The site on this plasmid stabilization protein, from an unclassified Chloroflexota bacterium, posed a problem of mixed chemistry. Its strands offered aliphatic and aromatic side chains, bordered by glutamates and by loops rich in polar groups. A binder had to cover the nonpolar surface without leaving those groups stripped of both water and partners.

Target sequence: MARAIRYHEQFRQDLDERVRWLARDRSPEQSESLQRELRAFIKRVTAFPGLGEEVEKIDTISYRVRLLGEPLPYLVWYSYDEADADGAVSLLMLLHEAQDRARFDPHRFDDE

Starting nanobody: QVQLQESGGGLVQPGGSLRLSCSASGSTKPFTFMGWYRQALGKQRELVANILTKGGAIYIDSVKGRFTISRDNAKNMVYLQMNSLKPEDTAVYFCNAFLVSFGGKIKMTQYWGQGTQVTVSS

This is the structural model for those sequences.
Amino acid sequence: MARAIRYHEQFRQDLDERVRWLARDRSPEQSESLQRELRAFIKRVTAFPGLGEEVEKIDTISYRVRLLGEPLPYLVWYSYDEADADGAVSLLMLLHEAQDRARFDPHRFDDE
Amino acid sequence: QVQLQESGGGLVQPGGSLRLSCSASGSTKPFTFMGWYRQALGKQRELVANILTKGGAIYIDSVKGRFTISRDNAKNMVYLQMNSLKPEDTAVYFCNAFLVSFGGKIKMTQYWGQGTQVTVSS
């Protein structure tokens, strides 16, 4: 049975910002491609939450990262509870790896 | 405190090779990923390659097939093997490392080396 999906506020902000940037500064087709790739990823990860590379585990919660397809070098961070087979997959944040041209903000998470 | 130190830059003929190395020290947590960025004169700094802890690598299109990133977690090192170098690869190359923490508030911290010059001159 596929798990439910939950969207962290940071992920929603990341996605909205990226969709707007692509539509404004690239093309609507690239924005649509990102959204299509994300939907495909969600379908896979809700069925197979161990898909990504585990970055950190706190208690039973696995925090993972996955590369979101070519030609879009996006990284999706997500988590799920390994002890709860019915628990949701939480999408945590979205980062474009080649964003130095588009903007990288080292203060994005306000930590230092 | 985290410190990144690059080495291996220099002057090379087109078609030549260089191997960049970066050592990382001072982290109390494993780096989520490490990588290389470059900045050519008058241009913005751009990603070249990143590598996750277990070897998943990302390259920009202009270097695919020519550059190989690798990581030695035991030595806390990241390497960039640059083959078939072209004049457009001329830049200052910066080592980069990220820590992402999920305990409590999501926290991302980025660290940079000082850079090493790579010059490909015909």

All structures and binding effects here are computed estimates that only experiment could confirm. Numbering runs sequentially along each chain rather than following an antibody scheme, and residues belong to the nanobody unless assigned to the target.

In the starting model, CDR1 met target V55, L75 and W77, CDR2 hydrogen-bonded to target E53 and E97, and CDR3 reached target Y63, L92 and M93. Each mutant was built on, and compared with, the best design so far, called the baseline.

## Mutant 1: G103 and M108

G103→R and M108→T altered CDR3, where the glycine had grazed target I58 and the methionine had rested against target M93 and F109. The pair gave a predicted gain and became the baseline. R103 now lay against target I58, T108 retained target M93, and T32 and F98 both reached target W77. Fuller coverage of the strands may have helped, although neither mutation was tested alone.

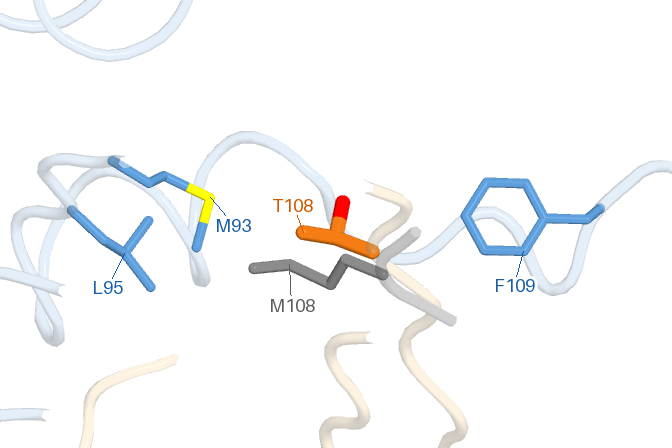
M108→T beside target M93, L95 and F109, with the old side chain gray, the new one orange and target residues blue. In every panel, a dashed line is a polar contact in that particular model; a bond that most other predictions lack is treated as absent in the text.

## Mutant 2: K29, F33 and K107

K29→R and F33→V in CDR1 accompanied K107→R in CDR3. K29 had paired with target E56, F33 had covered target L75 and W77, and K107 had lacked a steady partner. The combination was superior by the score and was retained. In a shifted pose, R29 kept its salt bridge and R107 formed another with target D110, perhaps offsetting the much lighter contact made by V33.

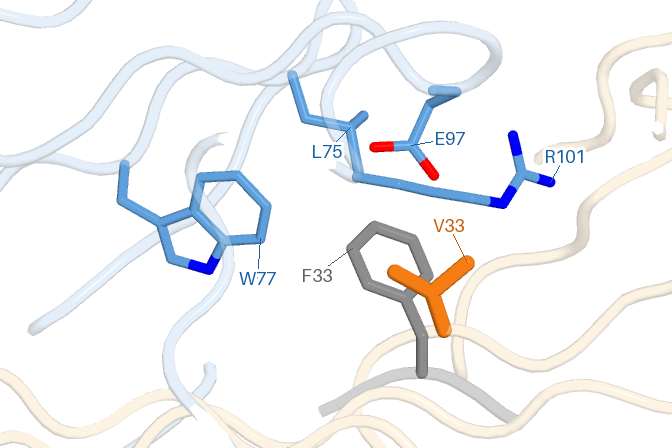
F33→V near target L75, W77, E97 and R101.

## Mutant 3: T108

T108→Y placed an aromatic ring where threonine had touched target M93. Predicted binding was essentially unchanged, so threonine stayed. The tyrosine kept that contact, reached target F104 and hydrogen-bonded to the backbone of target R103. The position evidently had room for a ring, but the additional contacts brought no net advantage.

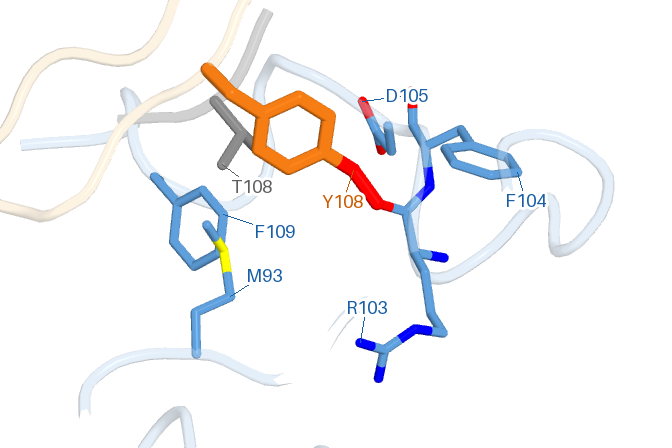
T108→Y among target M93, R103, F104 and F109.

## Mutant 4: S101, R107 and T108

S101→D, R107→K and T108→D made CDR3 more acidic. The original residues had, respectively, brushed target E56, paired with target D110 and contacted target M93. A large predicted loss followed, and the mutant was discarded. It could not be placed reliably on the target, so any explanation is tentative, but carboxylates would plausibly be unwelcome beside a glutamate and a methionine.

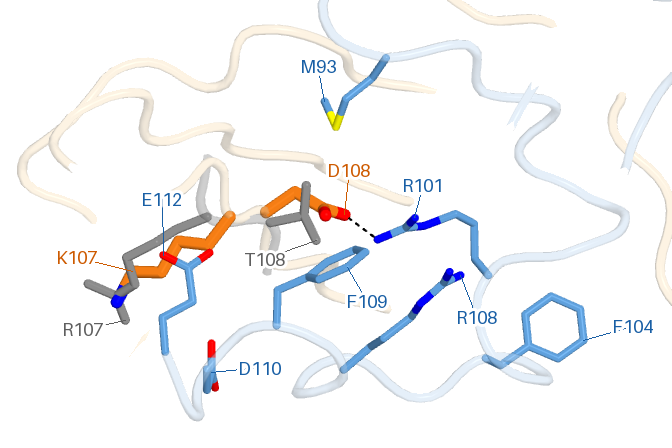
T108→D and R107→K, with target M93, R101, F109 and D110.

## Mutant 5: I58

I58→A shortened a CDR2 side chain that had leaned on target L67 and P73. This single mutation was predicted to improve binding and was carried forward. Alanine kept both contacts as the pose shifted. V33 settled against target L75 and T53 gained a hydrogen bond to target E53, while R29 lost its salt bridge. The smaller side chain probably let CDR2 seat more comfortably.

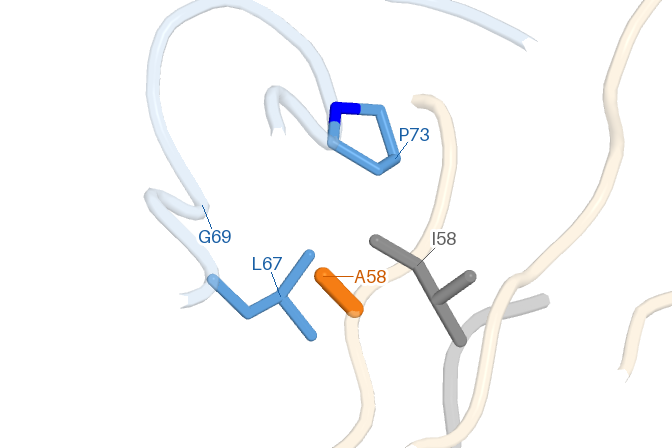
I58→A next to target L67, G69 and P73.

## Mutant 6: R103 and T108

R103→G removed the side chain lying against target I58. It came with T108→V, at a threonine that by now both touched target M93 and hydrogen-bonded to the backbone of target Q99 and R101. The predicted effect was negative, and the baseline stood. Valine, similar in shape but lacking a hydroxyl, kept only the methionine contact, while glycine merely skimmed the surface. Either loss could have been responsible.

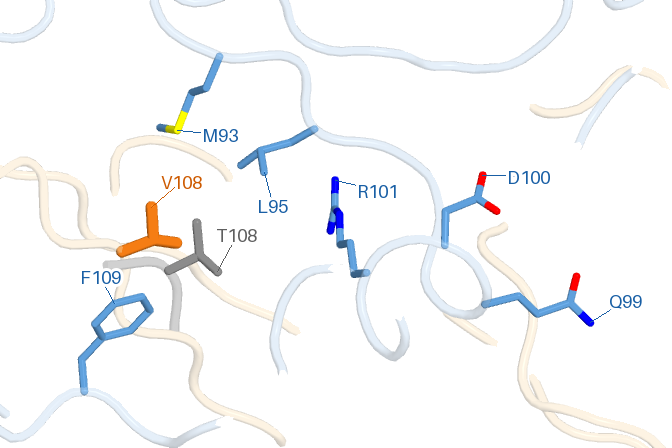
T108→V near target M93, Q99, D100 and R101.

## Mutant 7: T32 and V100

T32→S trimmed a CDR1 residue touching target V55 and W77, and V100→L enlarged a CDR3 residue on the same tryptophan. The pair was predicted to impair binding severely and was dropped. Both new side chains contacted target V55 and W77, but the pose moved. Although R29 regained its salt bridge, T53, F98 and F102 lost interactions with target E53, W77 and V55, respectively. This patch seemed sensitive to the redistribution of bulk.

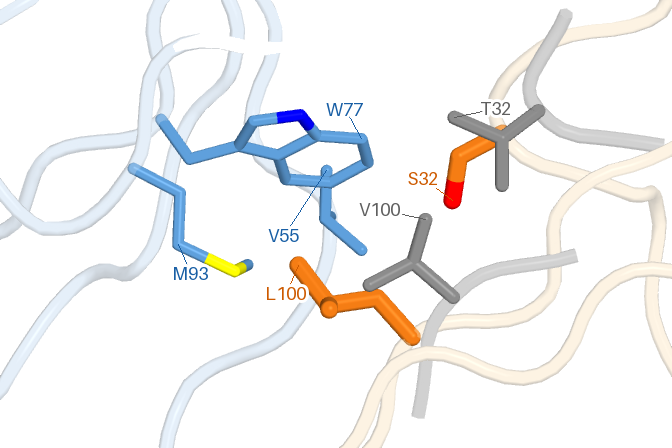
V100→L and T32→S around target V55, W77 and M93.

## Mutant 8: I106

I106→W replaced a CDR3 isoleucine that had nestled among target L92, F104 and P106, its backbone hydrogen-bonded to that of target F104. The mutant was far inferior by the score and was rejected. Tryptophan touched target M93 and P106 but gave up the other interactions, and T108 lost target M93. The indole was probably too large to preserve the local backbone pairing.

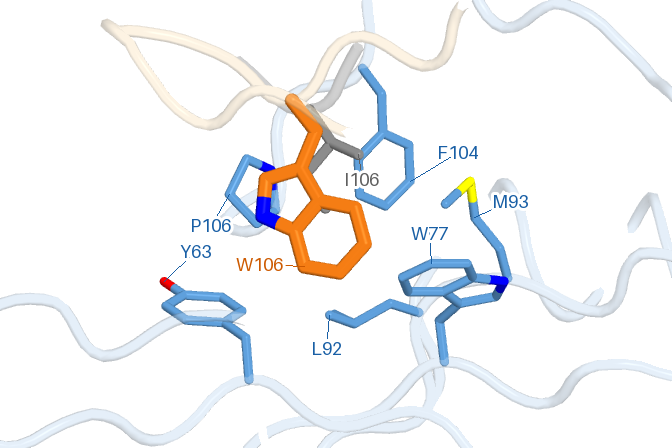
I106→W among target L92, M93, F104 and P106.

## Mutant 9: L52, Y59, F98 and I106

L52→R and Y59→G in CDR2 were combined with F98→H and I106→Y in CDR3. L52 had contacted target V65, Y59 had grazed target P73, F98 had met target W77, L95 and A98, and I106 had sat as just described. Predicted binding suffered a large loss, and none was kept. No dependable pose emerged. Placing polar groups at three nonpolar contacts was a plausible cause, though individual effects could not be separated.

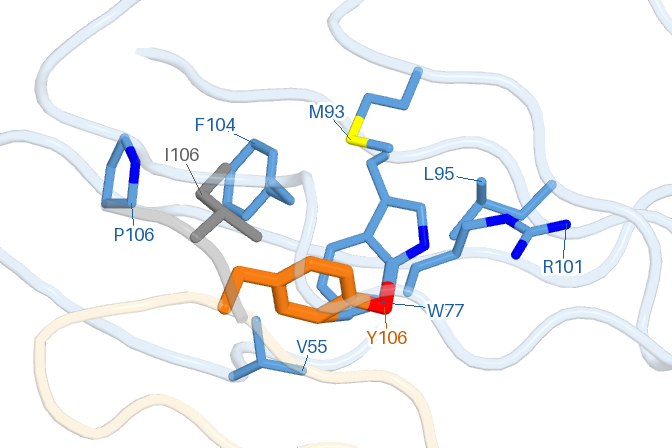
I106→Y, with target M93, L95, F104 and P106.

## Mutant 10: N50, A58, Y59 and T109

N50→Y, A58→Y and Y59→V reshaped CDR2, alongside T109→R in CDR3. A58 had rested on target L67 and P73, whereas N50, Y59 and T109 had made only glancing contacts, near target L75, P73 and D100, respectively. The set was inferior by the score and went no further. Both new tyrosines contacted target L67 and P73, while V59 and R109 contributed little contact. T53 and K64 lost their bonds to target E53 and E70, suggesting that the rings crowded this edge.

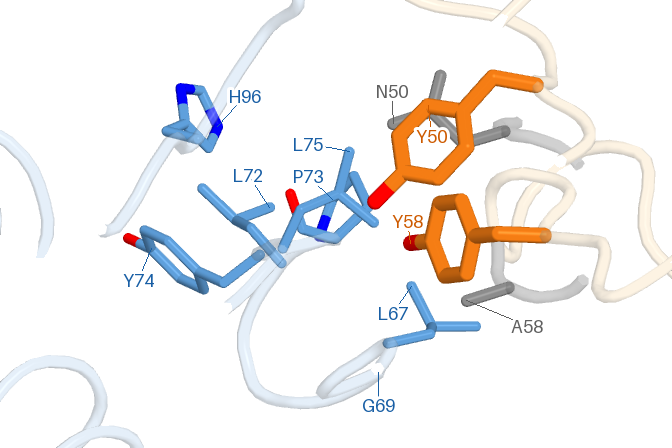
A58→Y and N50→Y beside target L67, G69, P73 and L75.

## Mutant 11: F98 and K105

F98→L and K105→G reduced two CDR3 side chains. The phenylalanine had touched target W77, L95 and A98, and the lysine target R103 and F104. The result was a predicted gain and a new baseline. Leucine kept all but target L95. The backbones of G105 and R103 hydrogen-bonded to target R103, and that of L47 to target E97. Glycine may have eased the loop into position while removing a positive charge beside an arginine.

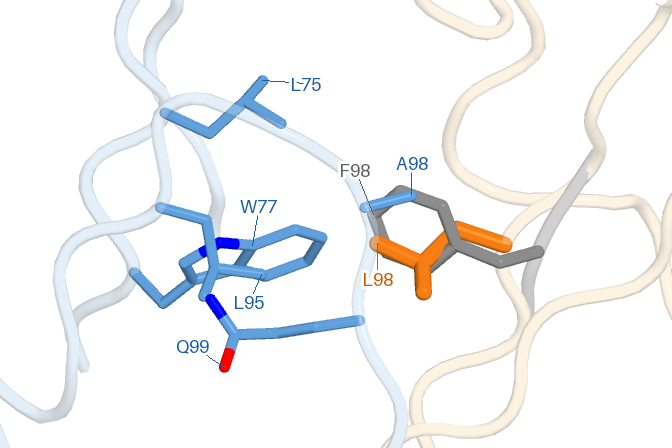
F98→L near target W77, L95 and A98.

## Mutant 12: G104 and Q110

G104→D and Q110→L again concerned CDR3. G104 had lightly touched target R103, while Q110 had lain along target A98 and Q99, with hydrogen bonds to target A98 and D100. The pair was predicted to impair binding and was set aside. The pose shifted, D104 found no steady partner, and L110 contacted target R101 instead. Y37 also lost its hydrogen bond to target A98, so a disrupted polar network was a likely cause.

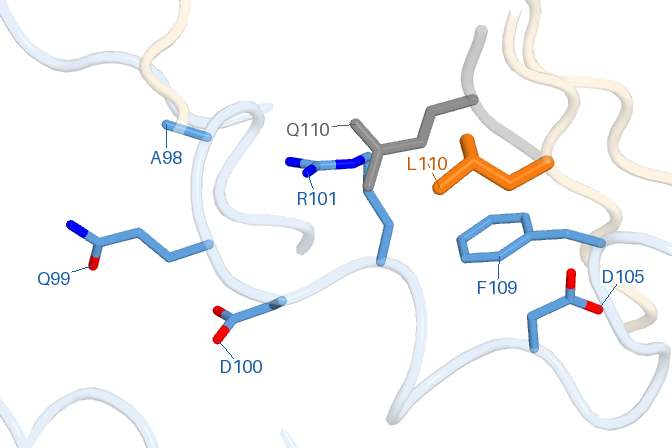
Q110→L alongside target A98, Q99, D100 and R101.

## Mutant 13: N50, G56, L98 and G104

N50→M and G56→S in CDR2 joined L98→F and G104→R in CDR3. N50 and G56 had skimmed target L67, L98 had contacted target W77 and A98, and G104 had brushed target R103. The predicted effect was positive, and all were adopted. M50 lay against target L67, L75 and E97, R104 engaged target R103, F98 exchanged target W77 for L95, and S56 remained marginal. The contacts of M50 and R104 may have outweighed the lost backbone bonds of L47 and R103. Since both exchanges at position 98 occurred in improved mutants, neither residue was shown to be preferable.

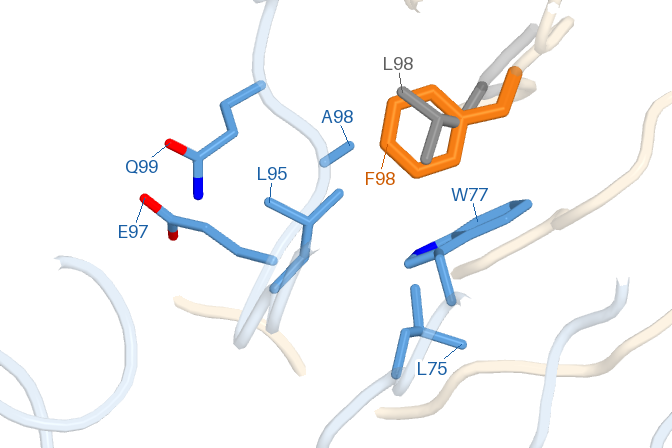
L98→F among target W77, L95, E97 and A98.

## Mutant 14: N96 and S101

N96→L and S101→Q changed CDR3 residues that had only just reached target A98 and E56, respectively. A predicted loss left the baseline in place. Leucine made fuller contact with target A98, but Q101 had no steady partner and Q110 lost target Q99. These small changes did not clearly explain the result.

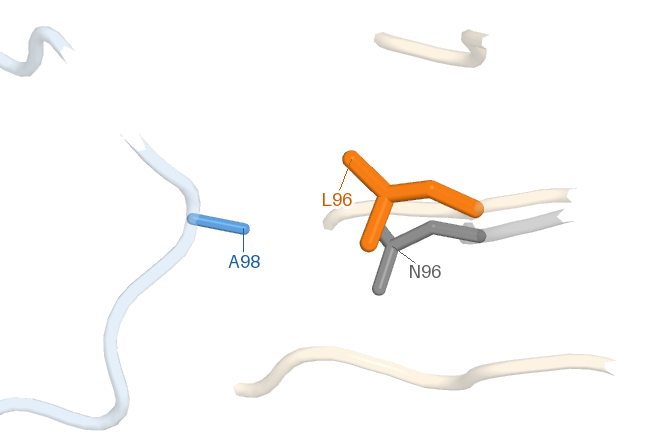
N96→L beside target A98.

## Mutant 15: M50 and T108

M50→N withdrew the methionine from target L67, L75 and E97, while T108→A removed the hydroxyl bonded to the backbone of target Q99 and R101. The mutant was inferior by the score and was not kept. Asparagine made only faint contacts, and alanine touched target R101 with a backbone hydrogen bond but no link to target Q99. Weaker nonpolar contact, the missing hydroxyl, or both could account for this.

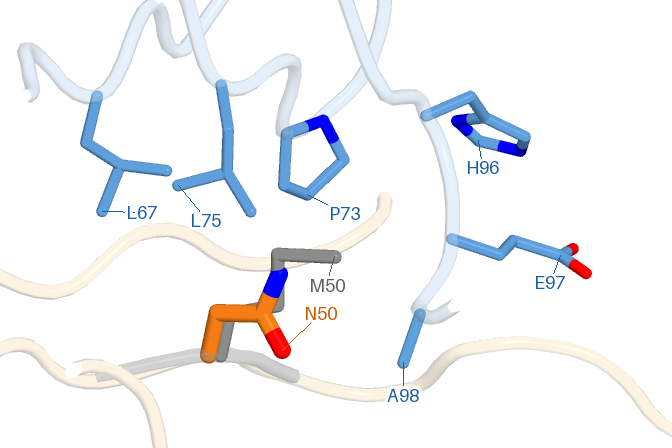
M50→N near target L67, P73, L75 and E97.

## Mutant 16: N96

N96→R introduced a long, charged side chain where asparagine had grazed target A98. The predicted effect was negative, so asparagine remained. Arginine approached target E97 and Q99 without forming a salt bridge. As the pose shifted, Y37 lost target E97 and A98, and K64 lost target E70. Together with the leucine mutant, this suggested that larger residues here disturbed neighboring interactions.

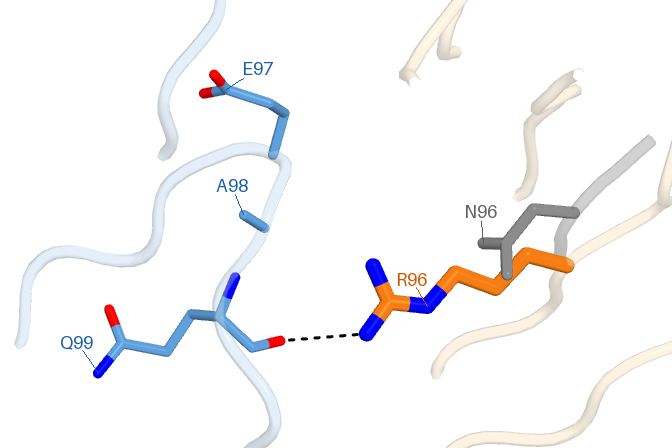
N96→R near target E97, A98 and Q99.

## What the predictions favored

Mutant 13 was the best design overall, far superior to the start by the score and with a confidently modelled interface.

Final nanobody: QVQLQESGGGLVQPGGSLRLSCSASGSTRPFTVMGWYRQALGKQRELVAMILTKGSAAYIDSVKGRFTISRDNAKNMVYLQMNSLKPEDTAVYFCNAFLVSFRRGIRTTQYWGQGTQVTVSS

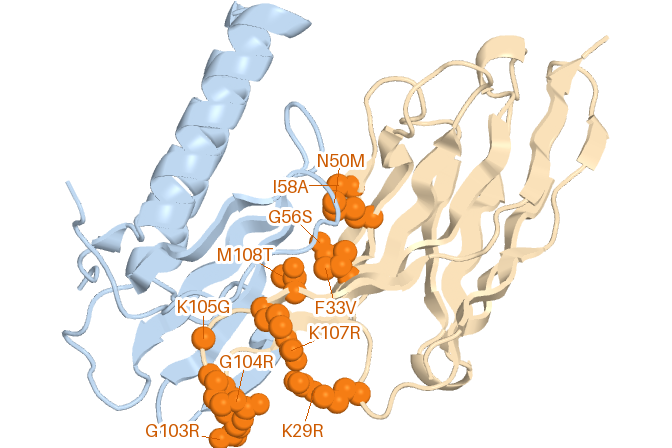
The final complex, with the target pale blue, the nanobody pale orange and side chains differing from the start as orange spheres.

The predictions favored closely fitted nonpolar groups over the target's strands. T32, V33 and V100 surrounded target W77, and the unvaried aromatic F102 spanned target V55, Y63, W77 and L92. Position 106 suited isoleucine, and position 98 accepted phenylalanine or leucine. Around target L67, the preferred arrangement combined a flexible methionine at 50, leucine at 52 and a small alanine at 58.

At the rim, the models favored hydrogen-bonding partners: T108, Q110 and Y37 for the target loop from A98 to R101, and the backbones of T53 and K54 for target E53. Framework D61 and K64 paired with target R26 and E70. Arginines at 103 and 104 accompanied predicted gains, though never in isolation.

The clearest features to avoid, each tested singly, were tryptophan at 106, arginine at 96 and the bulk of isoleucine at 58. Evidence from combined mutations also argued against added acidic residues in CDR3, reshaping positions 32 and 100 together, and nonpolar replacements for T108 or Q110. Throughout, preserving fit and backbone hydrogen bonds appeared to matter more to predicted binding than adding contacts.